# Minibinder variants against a yippee-like protein

The target is Protein yippee-like, from asterids.

Target sequence: MDEFDQTPDVHFFLCRECRTHIALTQELLFTVLEYDLGIFRNTVNMDVEGDPRRHRIFDMRTAADASCTQCSRLLGCKLVVVPDETMFVQVGRFILDLRRLLLWDGSQILYAHTHSPVED

Starting binder: VIRRGRRPTRATIRAARRFARQLEREIRRENRRAGGGPIHFTDRAYLNDALFLEAIAERFDRRR

Structure prediction before any mutation:
């Protein structure tokens, strides 16, 4: 299990359900504001569906479910087949639901999609 | 699984165009940071990305 230092200099996302560390903020490439999605370059502590028969097909693109390794909550997907890559959608990137994440911003834990503080 | 063969609703098309405009703004911002020159986009490429991202969101969406 990978862990980041929870210090003011290190900022990262956590699983909302179990607070497992998921991604450094520097790995977040783009935010899709309409649906609170984050497109990430890389993540940690994610269980990615390995069976091609279970991958999701979206026309020519294919994505694998990506879940937290600790609590198995579905957090998003990893792009597996992308013949028509763009600046945003490229093979190997993760698309995560920010509503299912928290954010350590260096001083406190926030809801990732609103940046509102989480109350204990 | 996306339901292929259905025509998108006007609401879906409007949502996809909002995503496309957001994506275009983000690309232009990144290009300005890089000191870049002209950016060439096609409407179809961004509409496809927006529809794809909306389909992804539908799998996770639903107020949970």
């Amino acid at each position: 299990m990978d862990e980041f230092d929870q210090t003011p200099d290190v900022h990262f996302f956590l699983c909302r359900e179990c607070r497992t560390h998921i991604a450094l903020t520097q790995e977040l490439l783009f935010t899709v504001l309409e649906y609170d999605l984050g497109i990430f370059r890389n993540t940690v502590n994610m269980d990615v569906e390995g069976d091609p028969r279970r991958h999701r097909i979206f026309d020519m693109r294919t994505a694998a479910d990506a879940s937290c390794t600790q609590c198995s909550r579905l957090l998003g997907c990893k792009l597996v087949v992308v013949p028509d890559e763009t600046m945003f959608v490229q093979v190997g990137r993760f698309i995560l639901d920010l509503r299912r994440l928290l954010l350590w911003d260096g001083s406190q834990i926030l809801y990732a999609h609103t940046h509102s503080p989480v109350e204990d | 699984v996306i339901r292929r063969g259905r025509r998108p609703t006007r609401a879906t098309i409007r949502a996809a165009r909002r995503f496309a405009r957001q994506l275009e703004r983000e690309i232009r911002r990144e290009n300005r940071r890089a000191g870049g020159g002209p950016i060439h986009f096609t409407d179809r490429a961004y509409l496809n990305d927006a529809l794809f991202l909306e389909a992804i969101a539908e799998r996770f969406d639903r107020r949970r």

All structures here are computed, and every verdict on binding comes from a predicted interface rather than a measurement.

## Helix 2 and the target's strands

The first candidate is I27K+N48M+D49N. In the binder, Ile27 of helix 1 rests on target Met87 and Phe88, while Asn48 of helix 2 grazes target Arg61. Its neighbour Asp49 forms a salt bridge with that arginine, hydrogen-bonds to target Thr86 and touches target Val89. The set is predicted to destabilize the complex, so the start remains the reference, the best design so far. No reliable pose emerges. Losing the salt bridge or putting lysine on a greasy patch could each be responsible.

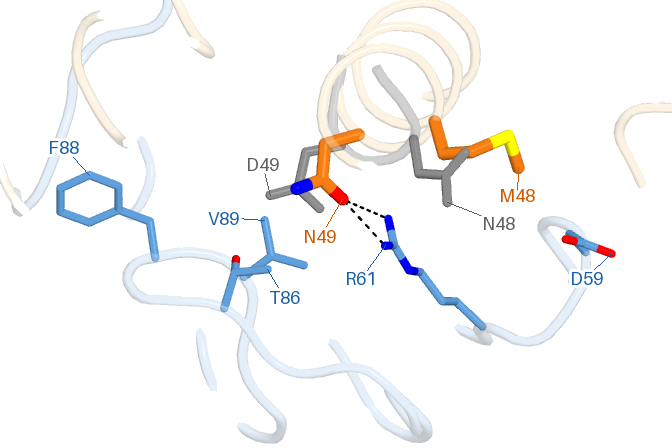
D49N and N48M near target Arg61, Thr86 and Val89, with old side chains gray, new ones orange and target residues blue. Only one of the repeated predictions is pictured each time, with dashes for its possible hydrogen bonds; the text follows the consensus of the predictions, so the two can differ.

F52H changes a helix 2 ring that nestles among target Phe58, Arg61, Leu79, Val89 and Ile95. By the model, this candidate is far less likely to bind, and it cannot be placed with confidence. Histidine is smaller and more polar than phenylalanine, so this mostly hydrophobic pocket probably needs more than just a flat ring.

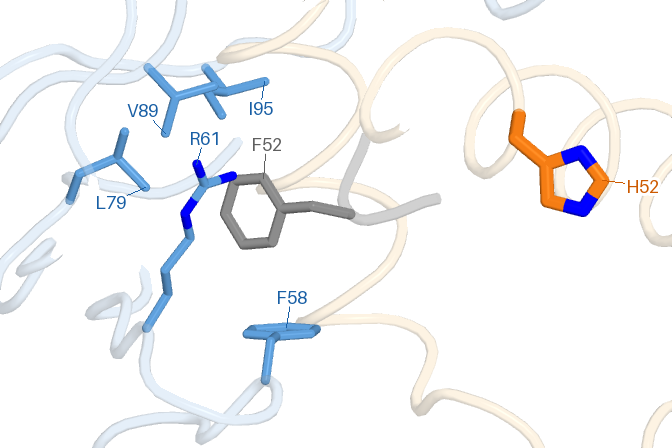
F52H laid onto the reference pose, among target Phe58, Arg61, Leu79, Val89 and Ile95.

Next comes I2H+E54W+R59F. Binder Ile2 brushes target Ile57 and Phe58, Glu54 lies against target Tyr35, and Arg59 presses on the like-charged target Arg56. The combination is predicted to be harmless, but offers no gain and is not kept. His2 has no lasting contact, and the two new rings inherit their predecessors' partners. Removing the charge repulsion at position 59 is apparently not enough, unless another mutation masks the benefit.

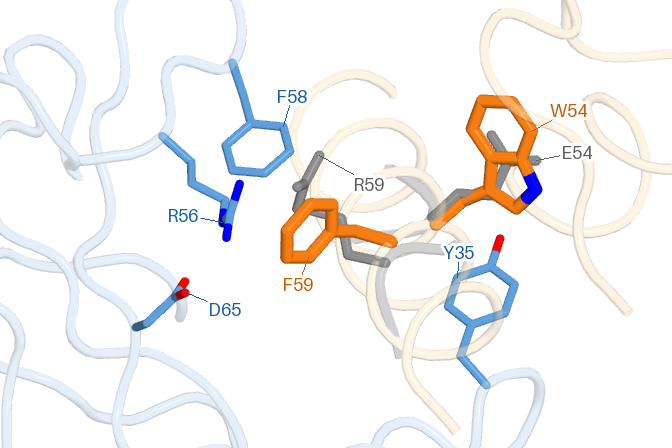
R59F and E54W with target Tyr35, Arg56, Phe58 and Asp65.

R18K+D49E+I56T alters two salt bridges, from binder Arg18 to target Glu34 and from Asp49 to target Arg61, plus the packing of Ile56 on target Phe58, Cys77 and Ile95. The modelled interface deteriorates, leaving no trustworthy pose. Both charges are conserved, so the likely costs are their changed geometry or the small, polar threonine in a hydrophobic spot.

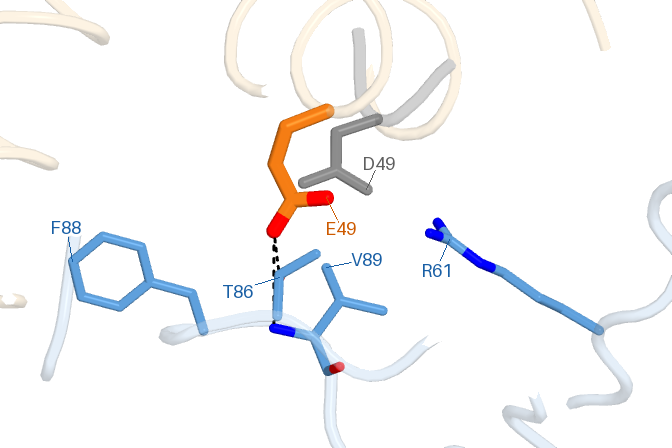
D49E beside target Arg61, Thr86, Phe88 and Val89.

A45Q lengthens a helix 2 residue that has no regular partner on the target. The candidate is about as likely to bind as the reference, by the model, and is set aside. Gln45 reaches target Thr86, but this peripheral contact seems to add little.

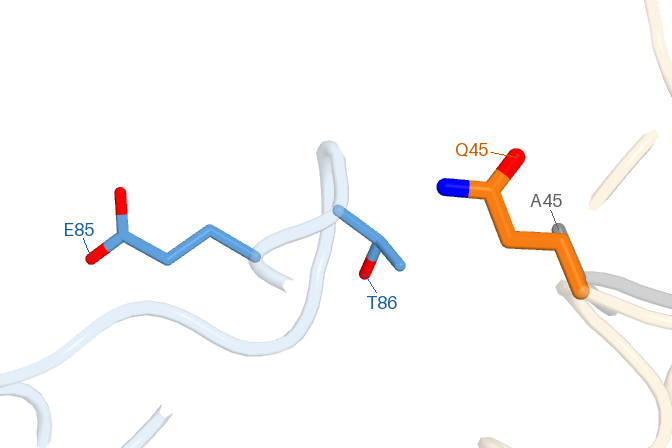
A45Q next to target Glu85 and Thr86.

In V1Y+F52D+F60Q, binder Val1 starts out skimming target Ile57 and Phe52 fills its pocket. Binder Phe60 lies across target Leu37, Leu74, Gly76, Asp97 and Arg100, with a backbone hydrogen bond to the last. These mutations are predicted to be very harmful, and no dependable pose results. Burying a charge at position 52 is the obvious suspect given F52H, so the cost of losing Phe60 cannot be read from this candidate.

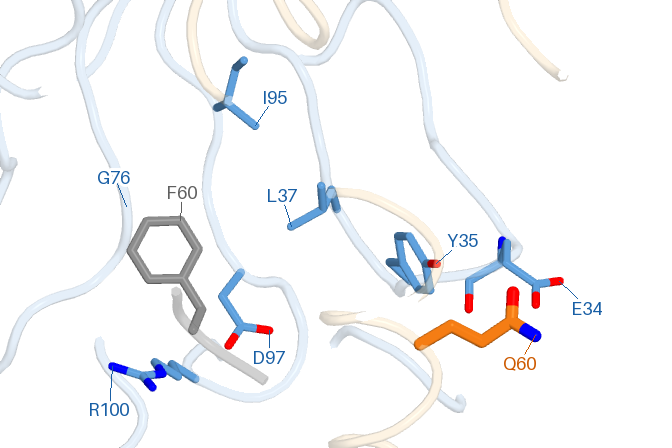
F60Q laid onto the reference pose, near target Leu37, Gly76, Asp97 and Arg100.

R59Y returns to the binder arginine that crowds target Arg56. The modelled interface improves, and this candidate becomes the reference. Tyr59 packs against target Arg56, Phe58 and Asp65 and hydrogen-bonds to the aspartate, which also gains a salt bridge from binder Arg63. Phenylalanine removed the same charge without a gain, albeit alongside other mutations, so the hydroxyl may be what makes the difference here.

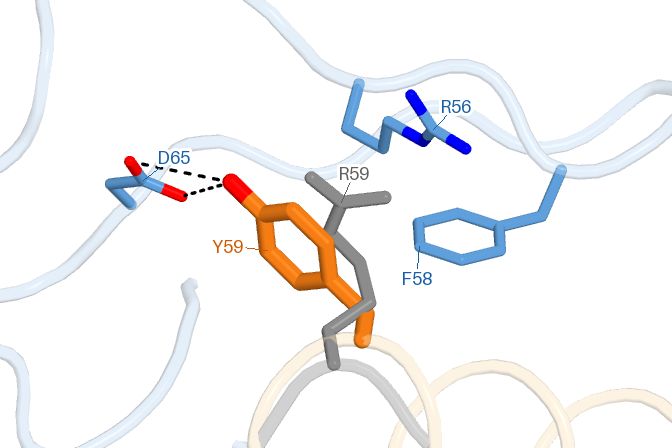
R59Y with target Arg56, Phe58 and Asp65.

## Around target Val32, Glu34 and Tyr35

E54I replaces the binder glutamate lying against target Tyr35. Predicted stability is essentially unchanged, so the reference keeps Glu54. Ile54 meets the same ring, and binder Phe60 picks up target Ile95. With tryptophan also tolerated earlier, position 54 looks undemanding.

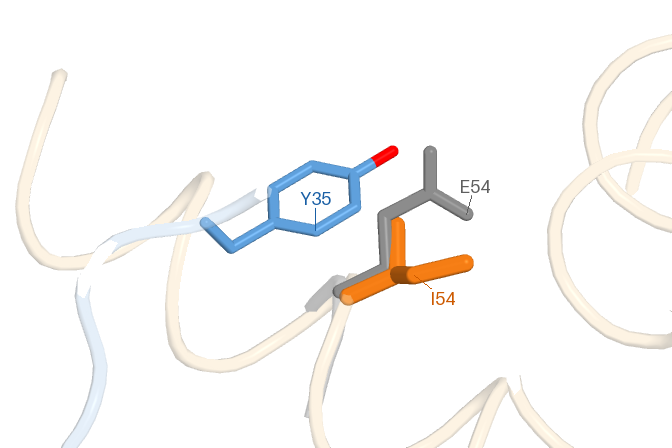
E54I beside target Tyr35.

R18I+F19T+L53K spans both helices. Binder Arg18 pairs with target Glu34, Phe19 covers target Val32, and Leu53 now sits on target Leu37, Ile39 and Ile95. The trio is predicted to destabilize the complex severely, and the model finds no convincing placement. A lost salt bridge, reduced hydrophobic cover and a lysine facing nonpolar residues are all plausible causes that cannot be separated here.

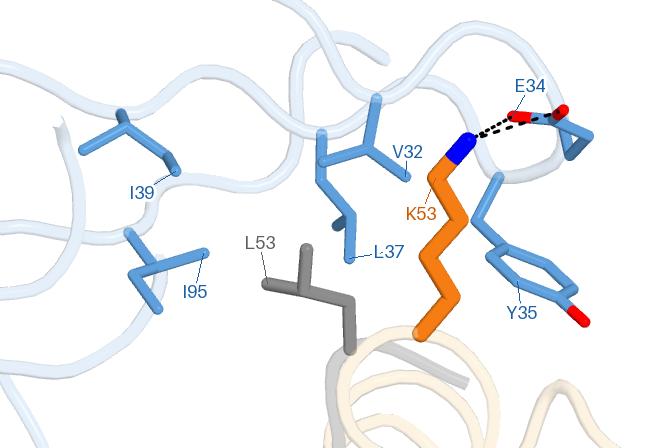
L53K near target Val32, Leu37, Ile39 and Ile95.

F19M+D49E+A50Q revisits the binder's contact with target Val32 and its bridge to target Arg61, and enlarges Ala50, which only just reaches target Tyr35. By the model, binding becomes less likely. Met19 shifts to target Phe30, Gln50 makes only glancing contacts, and Glu49 keeps target Thr86 and Val89 but loses the bridge. Both candidates carrying D49E fall behind, which hints that aspartate's shorter reach suits this site.

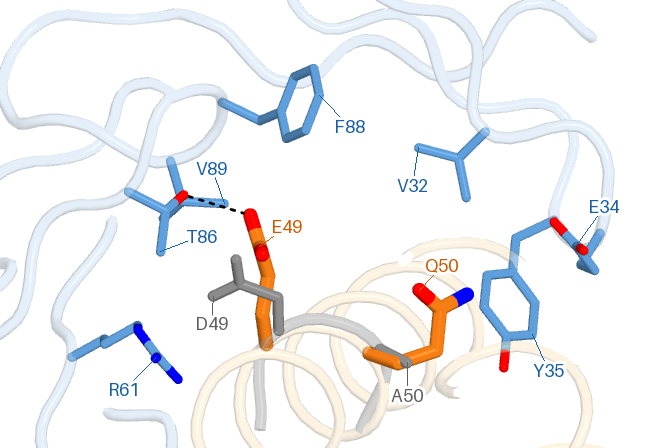
D49E and A50Q with target Glu34, Tyr35, Arg61, Thr86 and Val89.

R4Y+A50R+E54W changes binder Arg4, which has no stable partner, and the two residues beside target Tyr35. The combination is predicted to be harmful. Tyr4 stays unengaged and Trp54 keeps the contact with that ring. Arg50 forms a salt bridge with target Glu34, but binder Arg18 loses its own, and Leu53 leaves target Ile95. The new ion pair may simply displace an existing one while disturbing nearby packing.

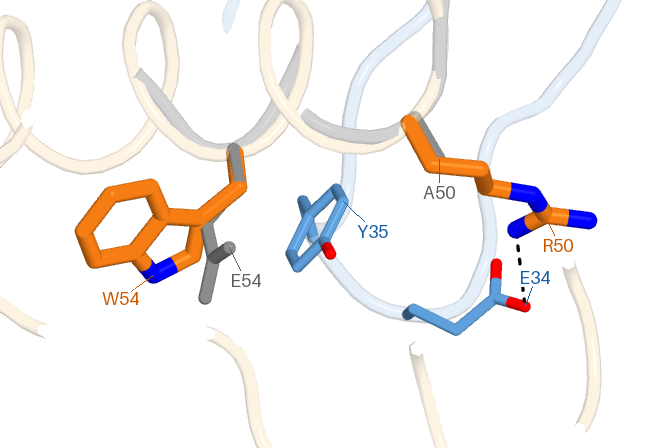
E54W and A50R beside target Glu34 and Tyr35.

In F19L+E26A+Y46I, the outgoing binder residues are Phe19 on target Val32, Glu26 with no consistent contact, and Tyr46 on target Phe88. The modelled interface improves greatly, and all three mutations enter the reference. Leu19 still meets target Val32, Ile46 has no steady partner, and Ala26 settles on target Phe30 and Phe88. Binder Glu30, Phe41 and Asn48 gain contacts with target Met87, Thr86 and Arg61, respectively. Smaller side chains may let helix 1 sit closer, though no single mutation can take the credit.

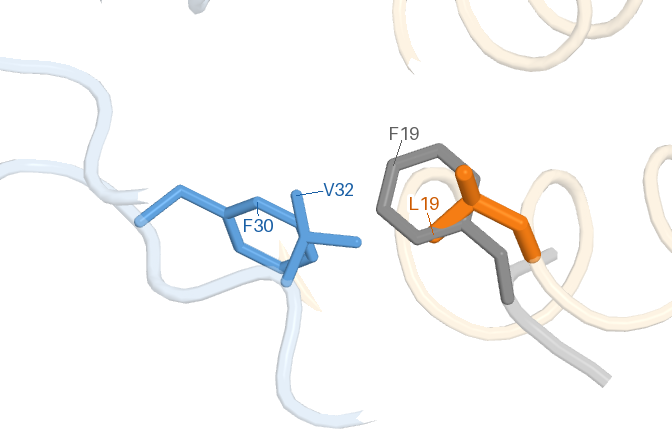
F19L with target Phe30 and Val32.

## The binder's two ends and helix 2

R4V+A45Q+E54I combines a change at the unengaged binder Arg4 with two mutations seen before. At this point Ala45 grazes target Arg61, Asp84 and Thr86, and Glu54 hydrogen-bonds to target Tyr35. Together they are predicted to stabilize the complex, giving a new reference.

Val4 lies on target Arg56 and Phe58, and the binder's N-terminus pairs like a strand, through backbone hydrogen bonds from Val4 to target Ile57 and from Ile2 to target His55. Gln45 hydrogen-bonds to target Asp84, while Ile54 stays on target Tyr35. Valine favors extended backbones and the other two mutations were neutral alone, so R4V is a plausible driver, but those tests used earlier references.

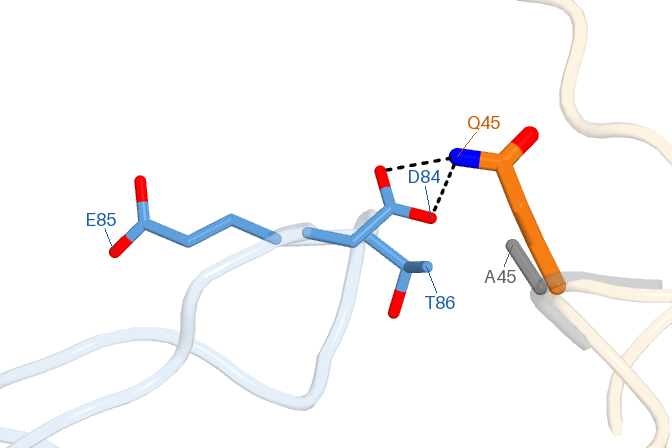
A45Q near target Asp84, Glu85 and Thr86.

N48E+F60L+R63Q follows. Binder Asn48 has a backbone hydrogen bond to target Arg61, Phe60 spreads over the patch around target Leu37 and Gly76, and Arg63 bridges to target Asp65 while sitting near target Arg56. The modelled interface holds level, and the reference stands. Glu48 keeps its backbone bond but approaches the like-charged target Asp59. Leu60 touches target Leu74 and Gly76 and retains the backbone bond to target Arg100. Gln63 sheds both an attraction and a repulsion, which may cancel.

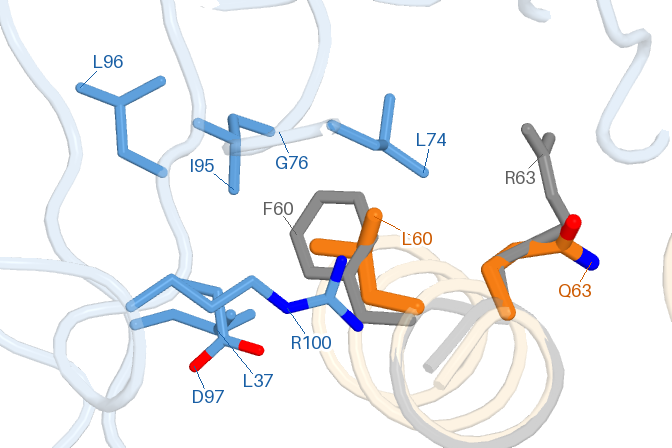
F60L and R63Q with target Leu37, Leu74, Gly76 and Arg100.

L53A trims a binder leucine that now contacts only target Ile39. It is predicted to be harmless, and is not carried forward. Ala53 just brushes target Val32 and Leu37, while binder Ile56 gains a contact with that leucine, perhaps compensating. Bulk seems dispensable here, so if L53K contributed to the earlier loss, its charge is the likelier reason.

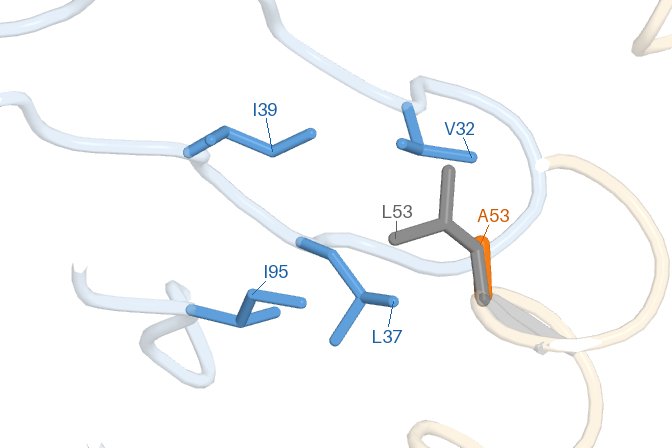
L53A among target Val32, Leu37, Ile39 and Ile95.

## Helix 1 and the connecting loop

L23P+F41S+R63K affects binder Leu23 on target Phe30 and Phe88, Phe41 on target Thr86 and Met87, and the Arg63 bridge to target Asp65. The modelled interface deteriorates sharply. Pro23 loses its partners, Ser41 scarcely reaches target Met87, and Lys63 lacks the bridge but remains near target Arg56. Binder Ala26 and Glu30 also let go, as might be expected if proline distorts helix 1, although the other mutations may share the blame.

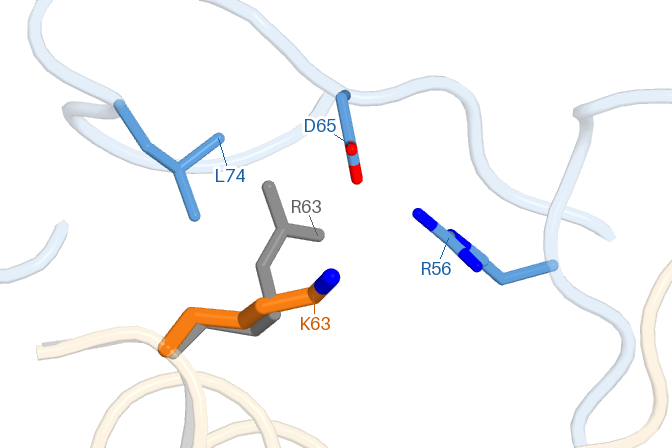
R63K near target Arg56, Asp65 and Leu74.

I27M+F41Y+Y59Q changes two binder residues touching target Met87, along with Tyr59, which now hydrogen-bonds to target Arg56 and Asp65. By the model, binding is neither more nor less likely, and the reference stays. Met27 adds target Phe88, Tyr41 hydrogen-bonds to the backbone of target Met87, and Gln59 keeps only target Phe58. Those gains may offset the loss at position 59, or the tyrosine may matter less in this background.

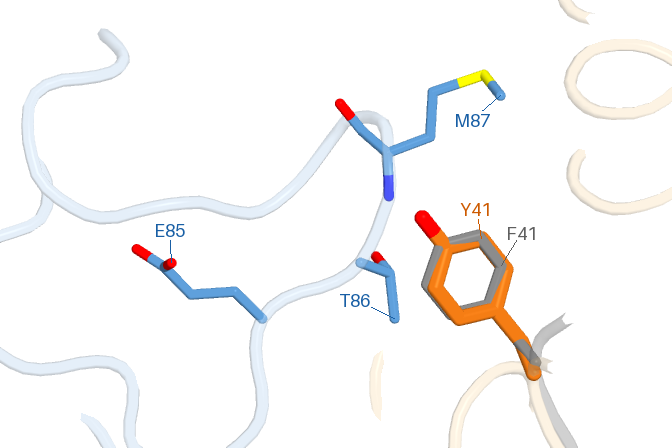
F41Y beside target Glu85, Thr86 and Met87.

L19V shortens the binder residue resting on target Val32. The mutation is predicted to leave stability much as it was, and is not adopted. Val19 touches target Val32 and Tyr35, suggesting that a smaller aliphatic group covers this surface adequately.

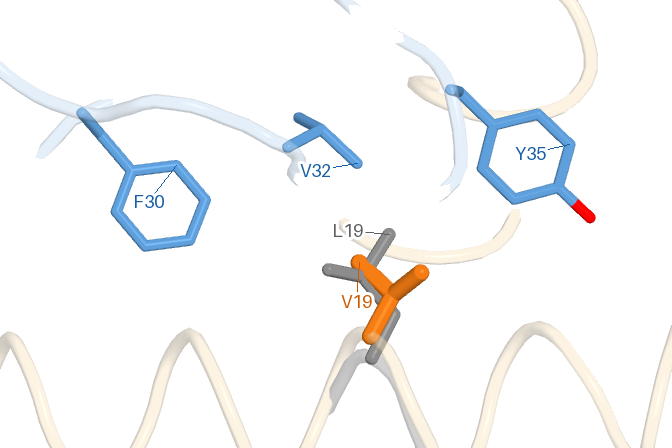
L19V with target Phe30, Val32 and Tyr35.

## The whole interface

The best design carries R4V+F19L+E26A+A45Q+Y46I+E54I+R59Y and is, by the model, far more likely to bind than the start, with a confidently predicted interface.

Its sequence: VIRVGRRPTRATIRAARRLARQLERAIRRENRRAGGGPIHFTDRQILNDALFLIAIAEYFDRRR

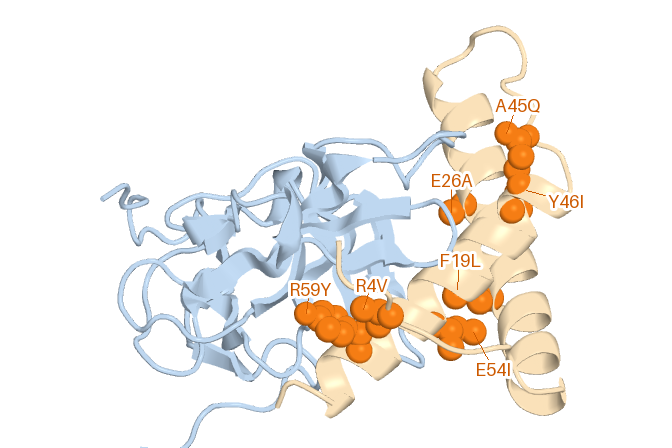
The final complex, with the target pale blue, the binder pale orange and side chains that differ from the start as orange spheres.

The predictions favor a hydrophobic face on binder helix 2, centred on Phe52 in the pocket formed by target Phe58, Leu79, Val89 and Ile95, with Ile56 alongside. Around it they favor aspartate at 49 to pair with target Arg61, and tyrosine at 59 to reach target Asp65. Binder position 60 accepts leucine as well as phenylalanine, 53 accepts alanine, and 54 is permissive.

On helix 1, the model prefers modest nonpolar side chains at 19, 23 and 26 against target Phe30, Val32 and Phe88, with Arg18 paired to target Glu34. It also favors an aromatic residue at binder position 41 and an N-terminus, with valine at 4, that pairs with the target backbone around Ile57. Most of these preferences rest on grouped mutations.

The clearest thing to avoid is a polar residue at binder position 52. With less certainty, the predictions also argue against replacing Asp49, putting charged or polar groups at 27, 53 or 56, competing with Arg18 for its partner, and placing proline within helix 1.